Swapping residues in a minibinder for glutamyl-tRNA amidotransferase

The binder covers a helical surface of a bacterial glutamyl-tRNA amidotransferase. One part of this surface mixes exposed hydrophobic side chains with small polar ones. The other sets alanines and a tyrosine among glutamates, lysines and arginines.

Target sequence: MITDTISQKIAEALKGKDELKVTTYRLLASALNYEFIAKQHKLTEEEEWVVVEREIKKRKEAIEAYEKAKAQDRADKEKEEMEILVKFLPKQLSDEEIEKIVKVALDKTKATSMSDMGKVMGLVMSQVKGKADGNKVLEIVKKNLAH

Starting binder, 65 residues: QSREEREERLELIQEYAEEQIKRAVDRLQAVKAAGGELPTPEQIMRMYNLTEKQVEEVFRRFRAQ

A model of the two together, with the target as the first chain:
């Protein structure tokens, strides 16, 4: 459970004078605390992974923005933070495993076109729960909706 | 969860709000420099876990630069 160990990781990073890990772990702990307050129950391991994936997505978007602006030092910091966060995720599903889940979701939702994308994505993402990258899932869903 | 645990967690979130505000301002500056479409206040609230008052401060600092 990430929530049960994050304070110890912060303490270890402080002792090692690893400022980047300290900052990254504190931001993750804040995101987990926000989610805990919103849900009003202890997070499951899968709910923690969803929080980690959201924090990773924020860094990916920031990297893209900083690189377009030629702010490479800021982009590099976000990349390092993202690499720290990825280590909290479980083993990732293969493309083949993701496609299996997508095909089942398409069948359950009766989805036939791009207008159904949000419904299909919602169902698939709830099942993969941090075991698959959202952009990769989207790519696979688009492939299976296209003729 | 107890009332005391909830209050402690809220205080932790507020303690880091300044860092989140700074990151949001930096993000807005980077998007503007690239000629991109700026995130809306509502998007910033979700991205950085900020209150409406804190998002007002983000845009105030952004416009002051």
């Amino acid at each position: 459970m990430i929530t049960d160990t994050i304070s110890q990781k912060i303490a270890e990073a402080l002792k090692g004078k690893d400022e980047l890990k300290v900052t990254t772990y504190r931001l993750l702990a804040s995101a987990l605390n926000y989610e805990f307050i919103a849900k009003q129950h202890k997070l499951t391991e899968e709910e923690e992974w969803v929080v980690v994936e959201r924090e990773i997505k924020k860094r990916k978007e920031a990297i893209e923005a900083y690189e377009k602006a030629k702010a490479q030092d800021r982009a590099d910091k976000e990349k390092e933070e993202m690499e720290i966060l990825v280590k909290f995720l479980p083993k990732q599903l293969s493309d083949e495993e993701i496609e299996k889940i997508v095909k089942v979701a398409l069948d359950k939702t009766k989805a036939t076109s791009m207008s159904d994308m949000g419904k299909v994505m919602g169902l698939v993402m709830s099942q993969v729960k941090g075991k698959a990258d959202g952009n990769k899932v989207l790519e696979i869903v688009k492939k299976n909706l296209a003729h | 969860q107890s009332r005391e645990e909830r209050e402690e967690r809220l205080e932790l979130i507020q303690e880091y709000a300044e860092e989140q505000i700074k990151r949001a301002v930096d993000r807005l500056q980077a998007v503007k420099a690239a000629g991109g479409e700026l995130p809306t206040p509502e998007q910033i609230m979700r991205m950085y876990n900020l209150t409406e008052k804190q998002v007002e401060e983000v845009f105030r600092r952004f416009r002051a630069q």

The binder's first helix supplies most of the starting interface, with some help from the end of its second. Each candidate is made from the current lead and compared with it, and every swap is in the binder. All structures and binding outcomes here are computational predictions, and none has been measured.

1. The first candidate is R23L+A30S. Binder R23 rests on target L27 and forms salt bridges with target E78 and E81, while binder A30 sits against target A65 and Y66. Scoring the pair suggests poorer binding. No reliable bound structure emerges, but leucine cannot pair with the glutamates, and serine brings a hydroxyl to a nonpolar contact. Either could be costly.

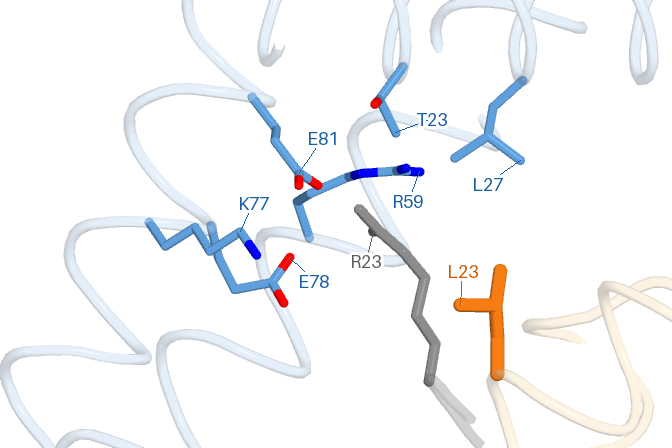
R23L near target L27, E78 and E81, with the old side chain gray, the new one orange and target residues blue. In every panel, a dashed line is a polar contact in that particular model; the text goes by what most predictions agree on, which may be fewer bonds.

2. R23G+M47V removes the same salt-bridging arginine and changes binder M47, whose contact is a backbone hydrogen bond with target K58. On assessment, this candidate is predicted to underperform the current lead. Its position on the target is uncertain. Glycine gives up the charge and can loosen a helix, though valine, also a modest helix former, may share the blame.

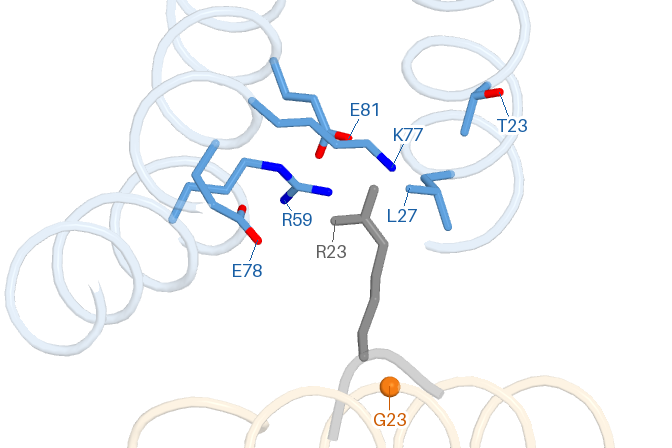
R23G beside target L27, R59, E78 and E81.

3. R9M+R27T replaces two other arginines. Binder R9 hydrogen-bonds to target N33 and lies against F36; binder R27 touches target A62 and pairs with E61. For these swaps, the model expects binding to fall sharply. It cannot place the binder reliably, so the loss of long, polar side chains is only a plausible cause.

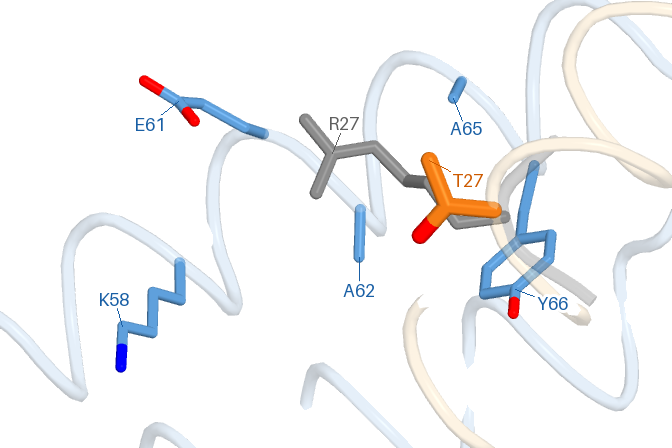
R27T, laid onto the earlier design's pose, near target E61 and A62.

4. In L12M+R27L, binder L12 starts with no steady target contact, and binder R27 with its salt bridge to target E61. The pair seems favorable to predicted binding and becomes the current lead. Binder M12 reaches target A29 and N33, while binder L27 settles against target A65 and Y66, with a backbone hydrogen bond to the latter. Binder I13 also meets target I37, and binder Y16 hydrogen-bonds to target E55 and K58. Better seating along the helix probably outweighs the lost salt bridge.

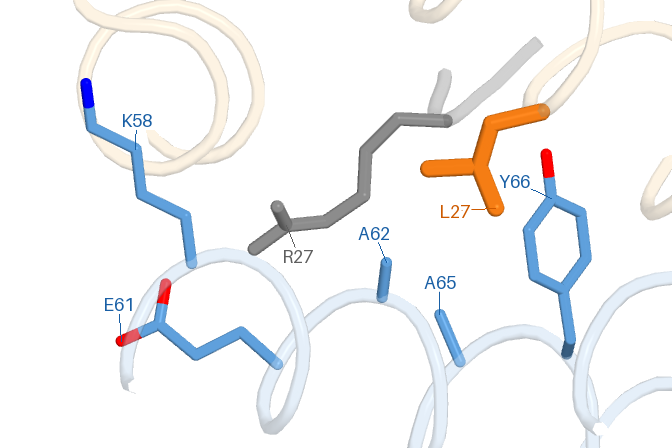
R27L among target E61, A62, A65 and Y66.

5. M12L+L27F changes the methionine touching target A29 and N33 and the leucine touching target A65 and Y66. Scoring suggests much poorer binding, and no dependable pose is found. Phenylalanine may be too bulky for this site, but the return to leucine at position 12 could also contribute.

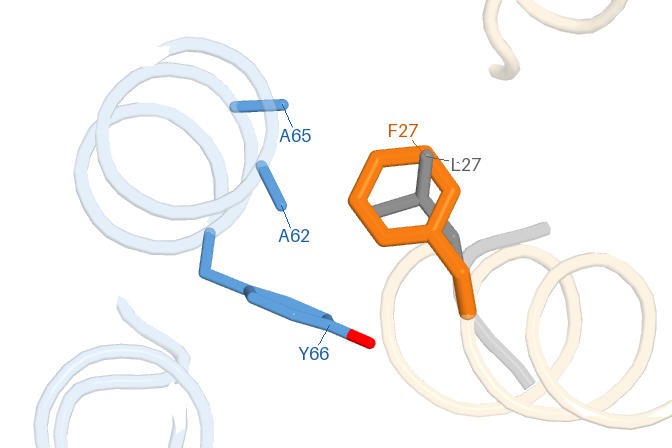
L27F beside target A62, A65 and Y66.

6. D26G+M47I alters binder D26, which grazes target Y66 and R74, and binder M47, now resting on target E61 and A62. The candidate is predicted to underperform the current lead. The glycine makes a backbone hydrogen bond with target R74, while the isoleucine keeps E61 but loses A62. Shorter reach at position 47, or a more flexible first helix, could explain the decline.

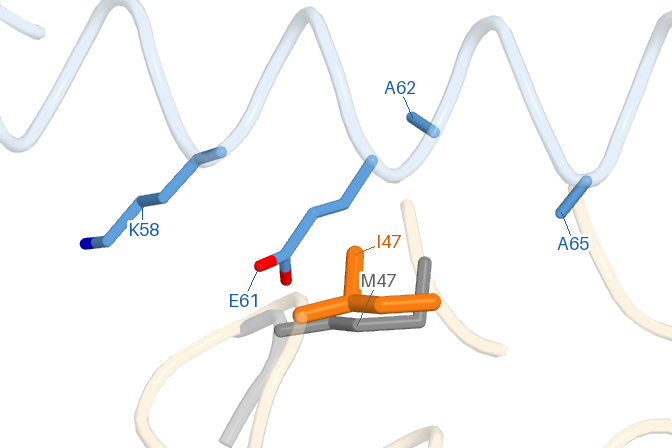
M47I facing target K58, E61 and A62.

7. A30Q+Y48F enlarges binder A30, which lies against target Y66 and R74, and removes the hydroxyl from binder Y48, which only brushes target A62. The model expects binding to fall steeply and gives no trustworthy pose. A close helical contact that suits alanine may leave too little room for glutamine, although the two swaps cannot be separated.

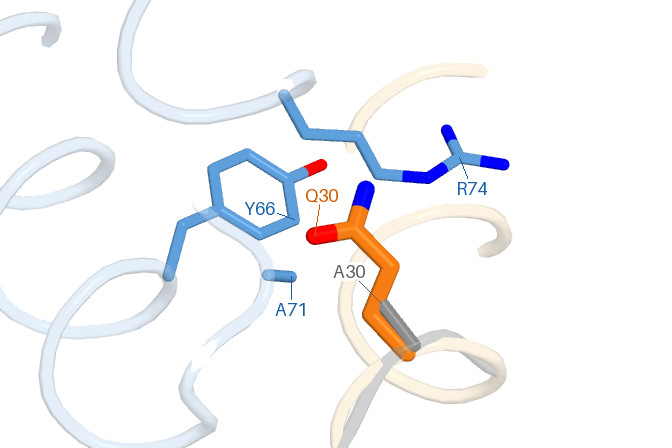
A30Q, laid onto the earlier design's pose, near target Y66, A71 and R74.

8. Q20M+L27S changes binder Q20, in slight contact with target L27, and the binder's own L27, seated on target A65 and Y66. In the model, the pair seems unfavorable to binding. The methionine engages target L27, but the serine only skims target Y66 and R74. The binder shifts, bringing its N-terminal end onto target F36 and Q40 while binder M12 leaves target N33 and binder I13 leaves target I37. The leucine may have helped hold the helix in place.

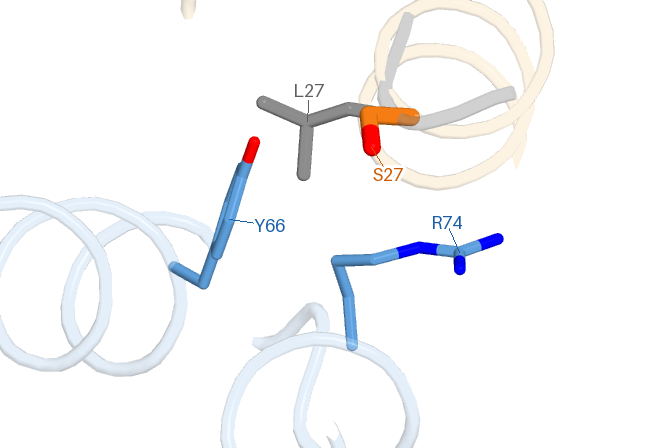
L27S near target Y66 and R74, with the old binder laid onto the new pose.

9. M12F+R23N replaces the methionine on target A29 and N33 and the arginine paired with target E78 and E81. Scoring suggests far poorer binding, with the binder's placement unresolved. Asparagine lacks arginine's reach and charge, and a rigid ring may fit less easily than methionine.

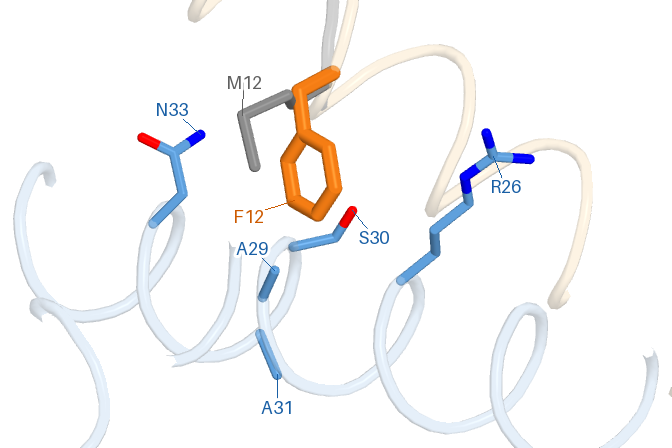
M12F, laid onto the earlier design's pose, near target A29, S30 and N33.

10. E19F+R23F puts rings in place of binder E19, which touches target L27, and binder R23, which bridges to target E78 and E81 near the like-charged R59. The candidate is predicted to trail the current lead. Both rings contact target L27, with the first also reaching target R26 and S30 and the second R59. Other contacts rearrange. The added hydrophobic contact apparently fails to repay the lost salt bridges.

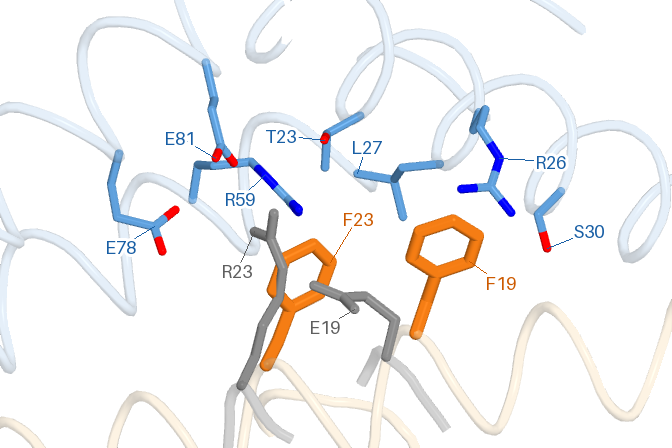
E19F and R23F among target R26, L27, S30, R59, E78 and E81.

11. M12N+A34Y changes binder M12, on target A29 and N33, and binder A34, on target A69. For this pair, the model expects binding to fall. The tyrosine spreads over target A69, K70 and A71, but the asparagine scarcely reaches target N33. Losing methionine's nonpolar contact may cost more than the ring adds, or the ring may itself be unhelpful.

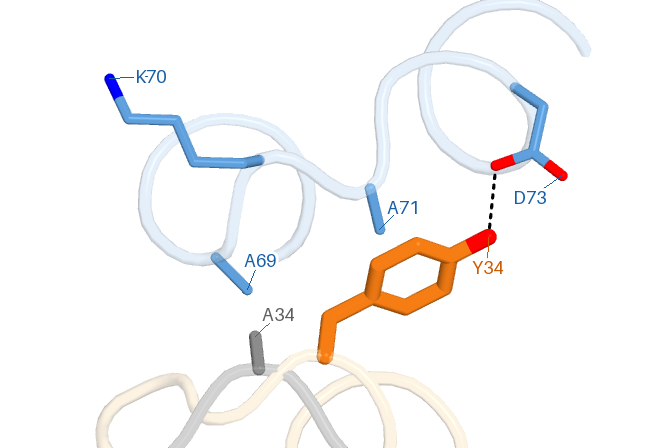
A34Y beside target A69, K70 and A71.

12. Q43Y+M47F lies in the second helix, where binder Q43 has no lasting contact and binder M47 covers target E61 and A62. The pair seems strongly unfavorable to predicted binding. The tyrosine grazes target E61, and the phenylalanine touches target K58, E61 and A62. Farther away, binder R9 loses target I37. These modest contact changes do not explain so large a decline.

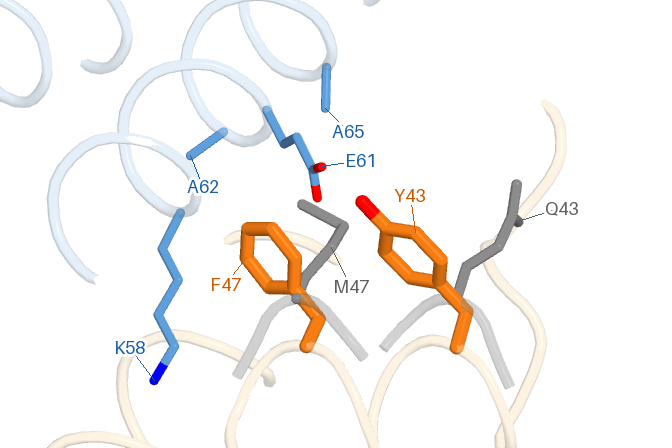
Q43Y and M47F facing target K58, E61, A62 and A65.

13. G36E+V58A changes a loop glycine and a third-helix valine, neither in steady contact with the target. Scoring suggests better binding, and both swaps enter the current lead. Binder E36 now lies against target K68, where opposite charges may help, although no salt bridge is modelled. Binder A58 stays off the interface, so any effect is probably indirect. Binder Y16 trades its hydrogen bonds to target E55 and K58 for contact with target Y34.

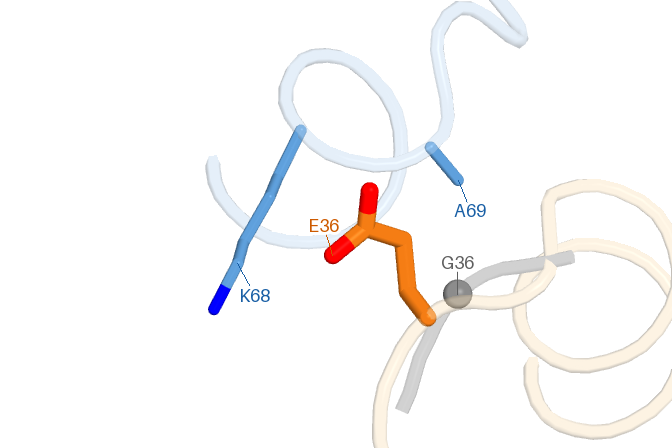
G36E next to target K68 and A69.

14. R6Y+D26A replaces binder R6, which has no steady partner on the target, and binder D26, which now has a backbone hydrogen bond with target R74. The candidate is predicted to perform much like the current lead and is not kept. The tyrosine finds no partner, and the alanine lightly touches target Y66 and R74. Aspartate therefore looks dispensable here.

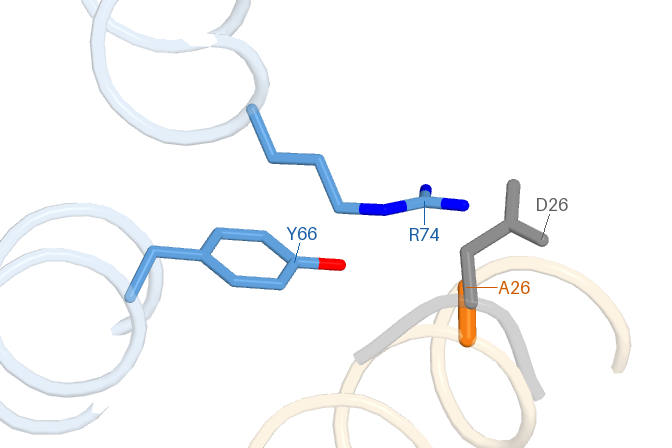
D26A near target Y66 and R74.

15. Y16L+M47F changes binder Y16, spread over target L27, S30 and Y34, and binder M47, on target E61 and A62. The model expects binding to drop markedly. The leucine touches target R26 and L27 but misses S30 and Y34, and the phenylalanine keeps only target E61. Losing the broad tyrosine ring may matter, but M47F also appears in candidate 12 and could account for much of the loss.

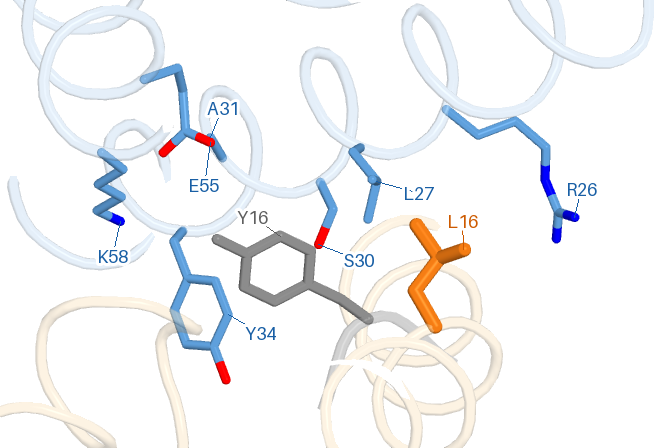
Y16L among target R26, L27, S30 and Y34.

16. Q1M+A34G changes binder Q1, which brushes target F36, and binder A34, which rests on target A69. The pair seems favorable to predicted binding and is carried into the current lead. Each new residue touches its predecessor's partner only lightly, while binder E36 gains target A69 and binder L27 loses target A65. Glycine near the helix end may let the following loop settle closer, but neither swap is tested alone.

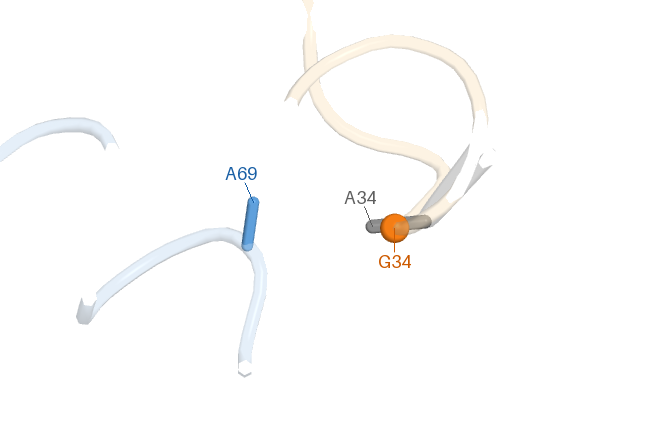
A34G beside target A69.

17. L27Y+E36G replaces binder L27, held against target Y66, and binder E36, lying on target K68 and A69. Scoring suggests much poorer binding. The new tyrosine contacts target A62 and A65 instead of Y66, and the glycine has no steady contact. Binder M12 also loses target A29 and N33. A large ring may displace the helix just as the loop loses its hold.

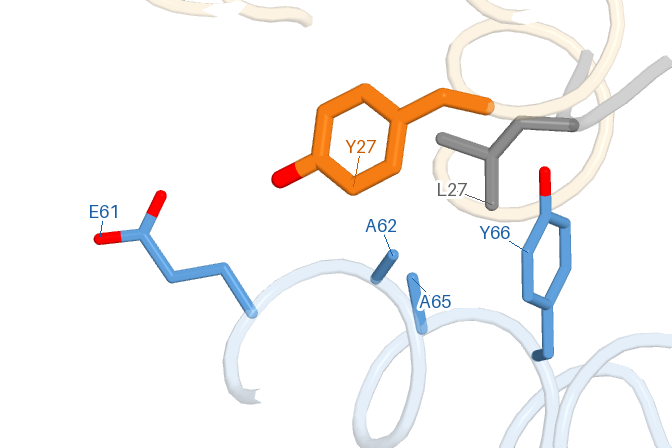
L27Y among target A62, A65 and Y66.

18. A17V+E36R enlarges binder A17, which grazes target Y34, and reverses the charge of binder E36, on target K68 and A69. Predicted performance is about that of the current lead, which stays. The valine makes no steady contact, while the arginine keeps the glutamate's partners. Side-chain contact may thus matter more than charge at position 36, though a regained hydrogen bond from binder Y16 to target E55 could mask a cost.

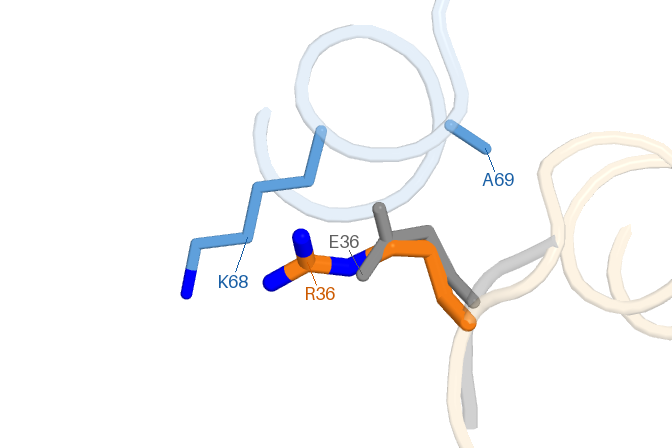
E36R next to target K68 and A69.

19. R23Q+G34N changes binder R23, which touches target L27 and pairs with E78 and E81, and binder G34, just within reach of target A69. The model expects binding to fall greatly and yields no reliable pose. Neutral glutamine cannot preserve the salt bridges, and asparagine may also disturb the helix end.

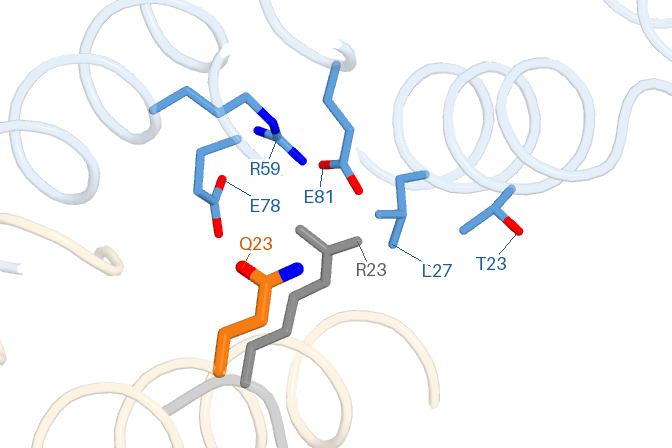
R23Q near target L27, R59, E78 and E81.

The best design overall is candidate 16, which carries Q1M+L12M+R27L+A34G+G36E+V58A. It is predicted to bind far better than the starting design, and its interface is modelled with confidence.

Final binder: MSREEREERLEMIQEYAEEQIKRAVDLLQAVKAGGEELPTPEQIMRMYNLTEKQVEEAFRRFRAQ

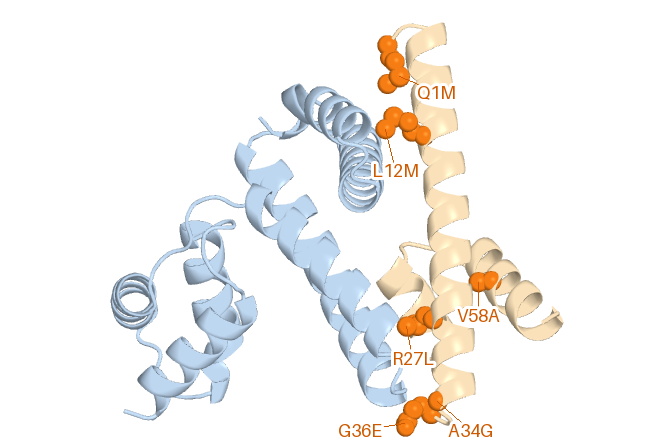
The final complex, with the target pale blue, the binder pale orange and side chains that differ from the start as orange spheres.

Against this target, the predictions favor a long helix with nonpolar contacts on both sides of a charged anchor. That anchor appears to be binder R23, paired with target E78 and E81: every candidate that replaces it fares worse, although each carries another swap too. On one side, binder R9 hydrogen-bonds to target N33, flexible M12 covers target A29 and N33, I13 meets target Y34 and I37, and aromatic Y16 spans target L27, S30 and Y34. On the other, target Y66 seems best served by leucine at binder position 27 and a small alanine at 30.

Around this core, the predictions favor methionine at binder position 47, over target E61 and A62, beside a salt bridge from binder R46 to target E61. They also favor a long side chain at 36, either glutamate or arginine, reaching target K68 and A69, with glycine nearby at 34. They argue against neutralizing position 23, putting rings or small polar residues at 27, enlarging 30, and placing beta-branched residues or phenylalanine at 47. Because all swaps come in pairs, each of these preferences remains an inference.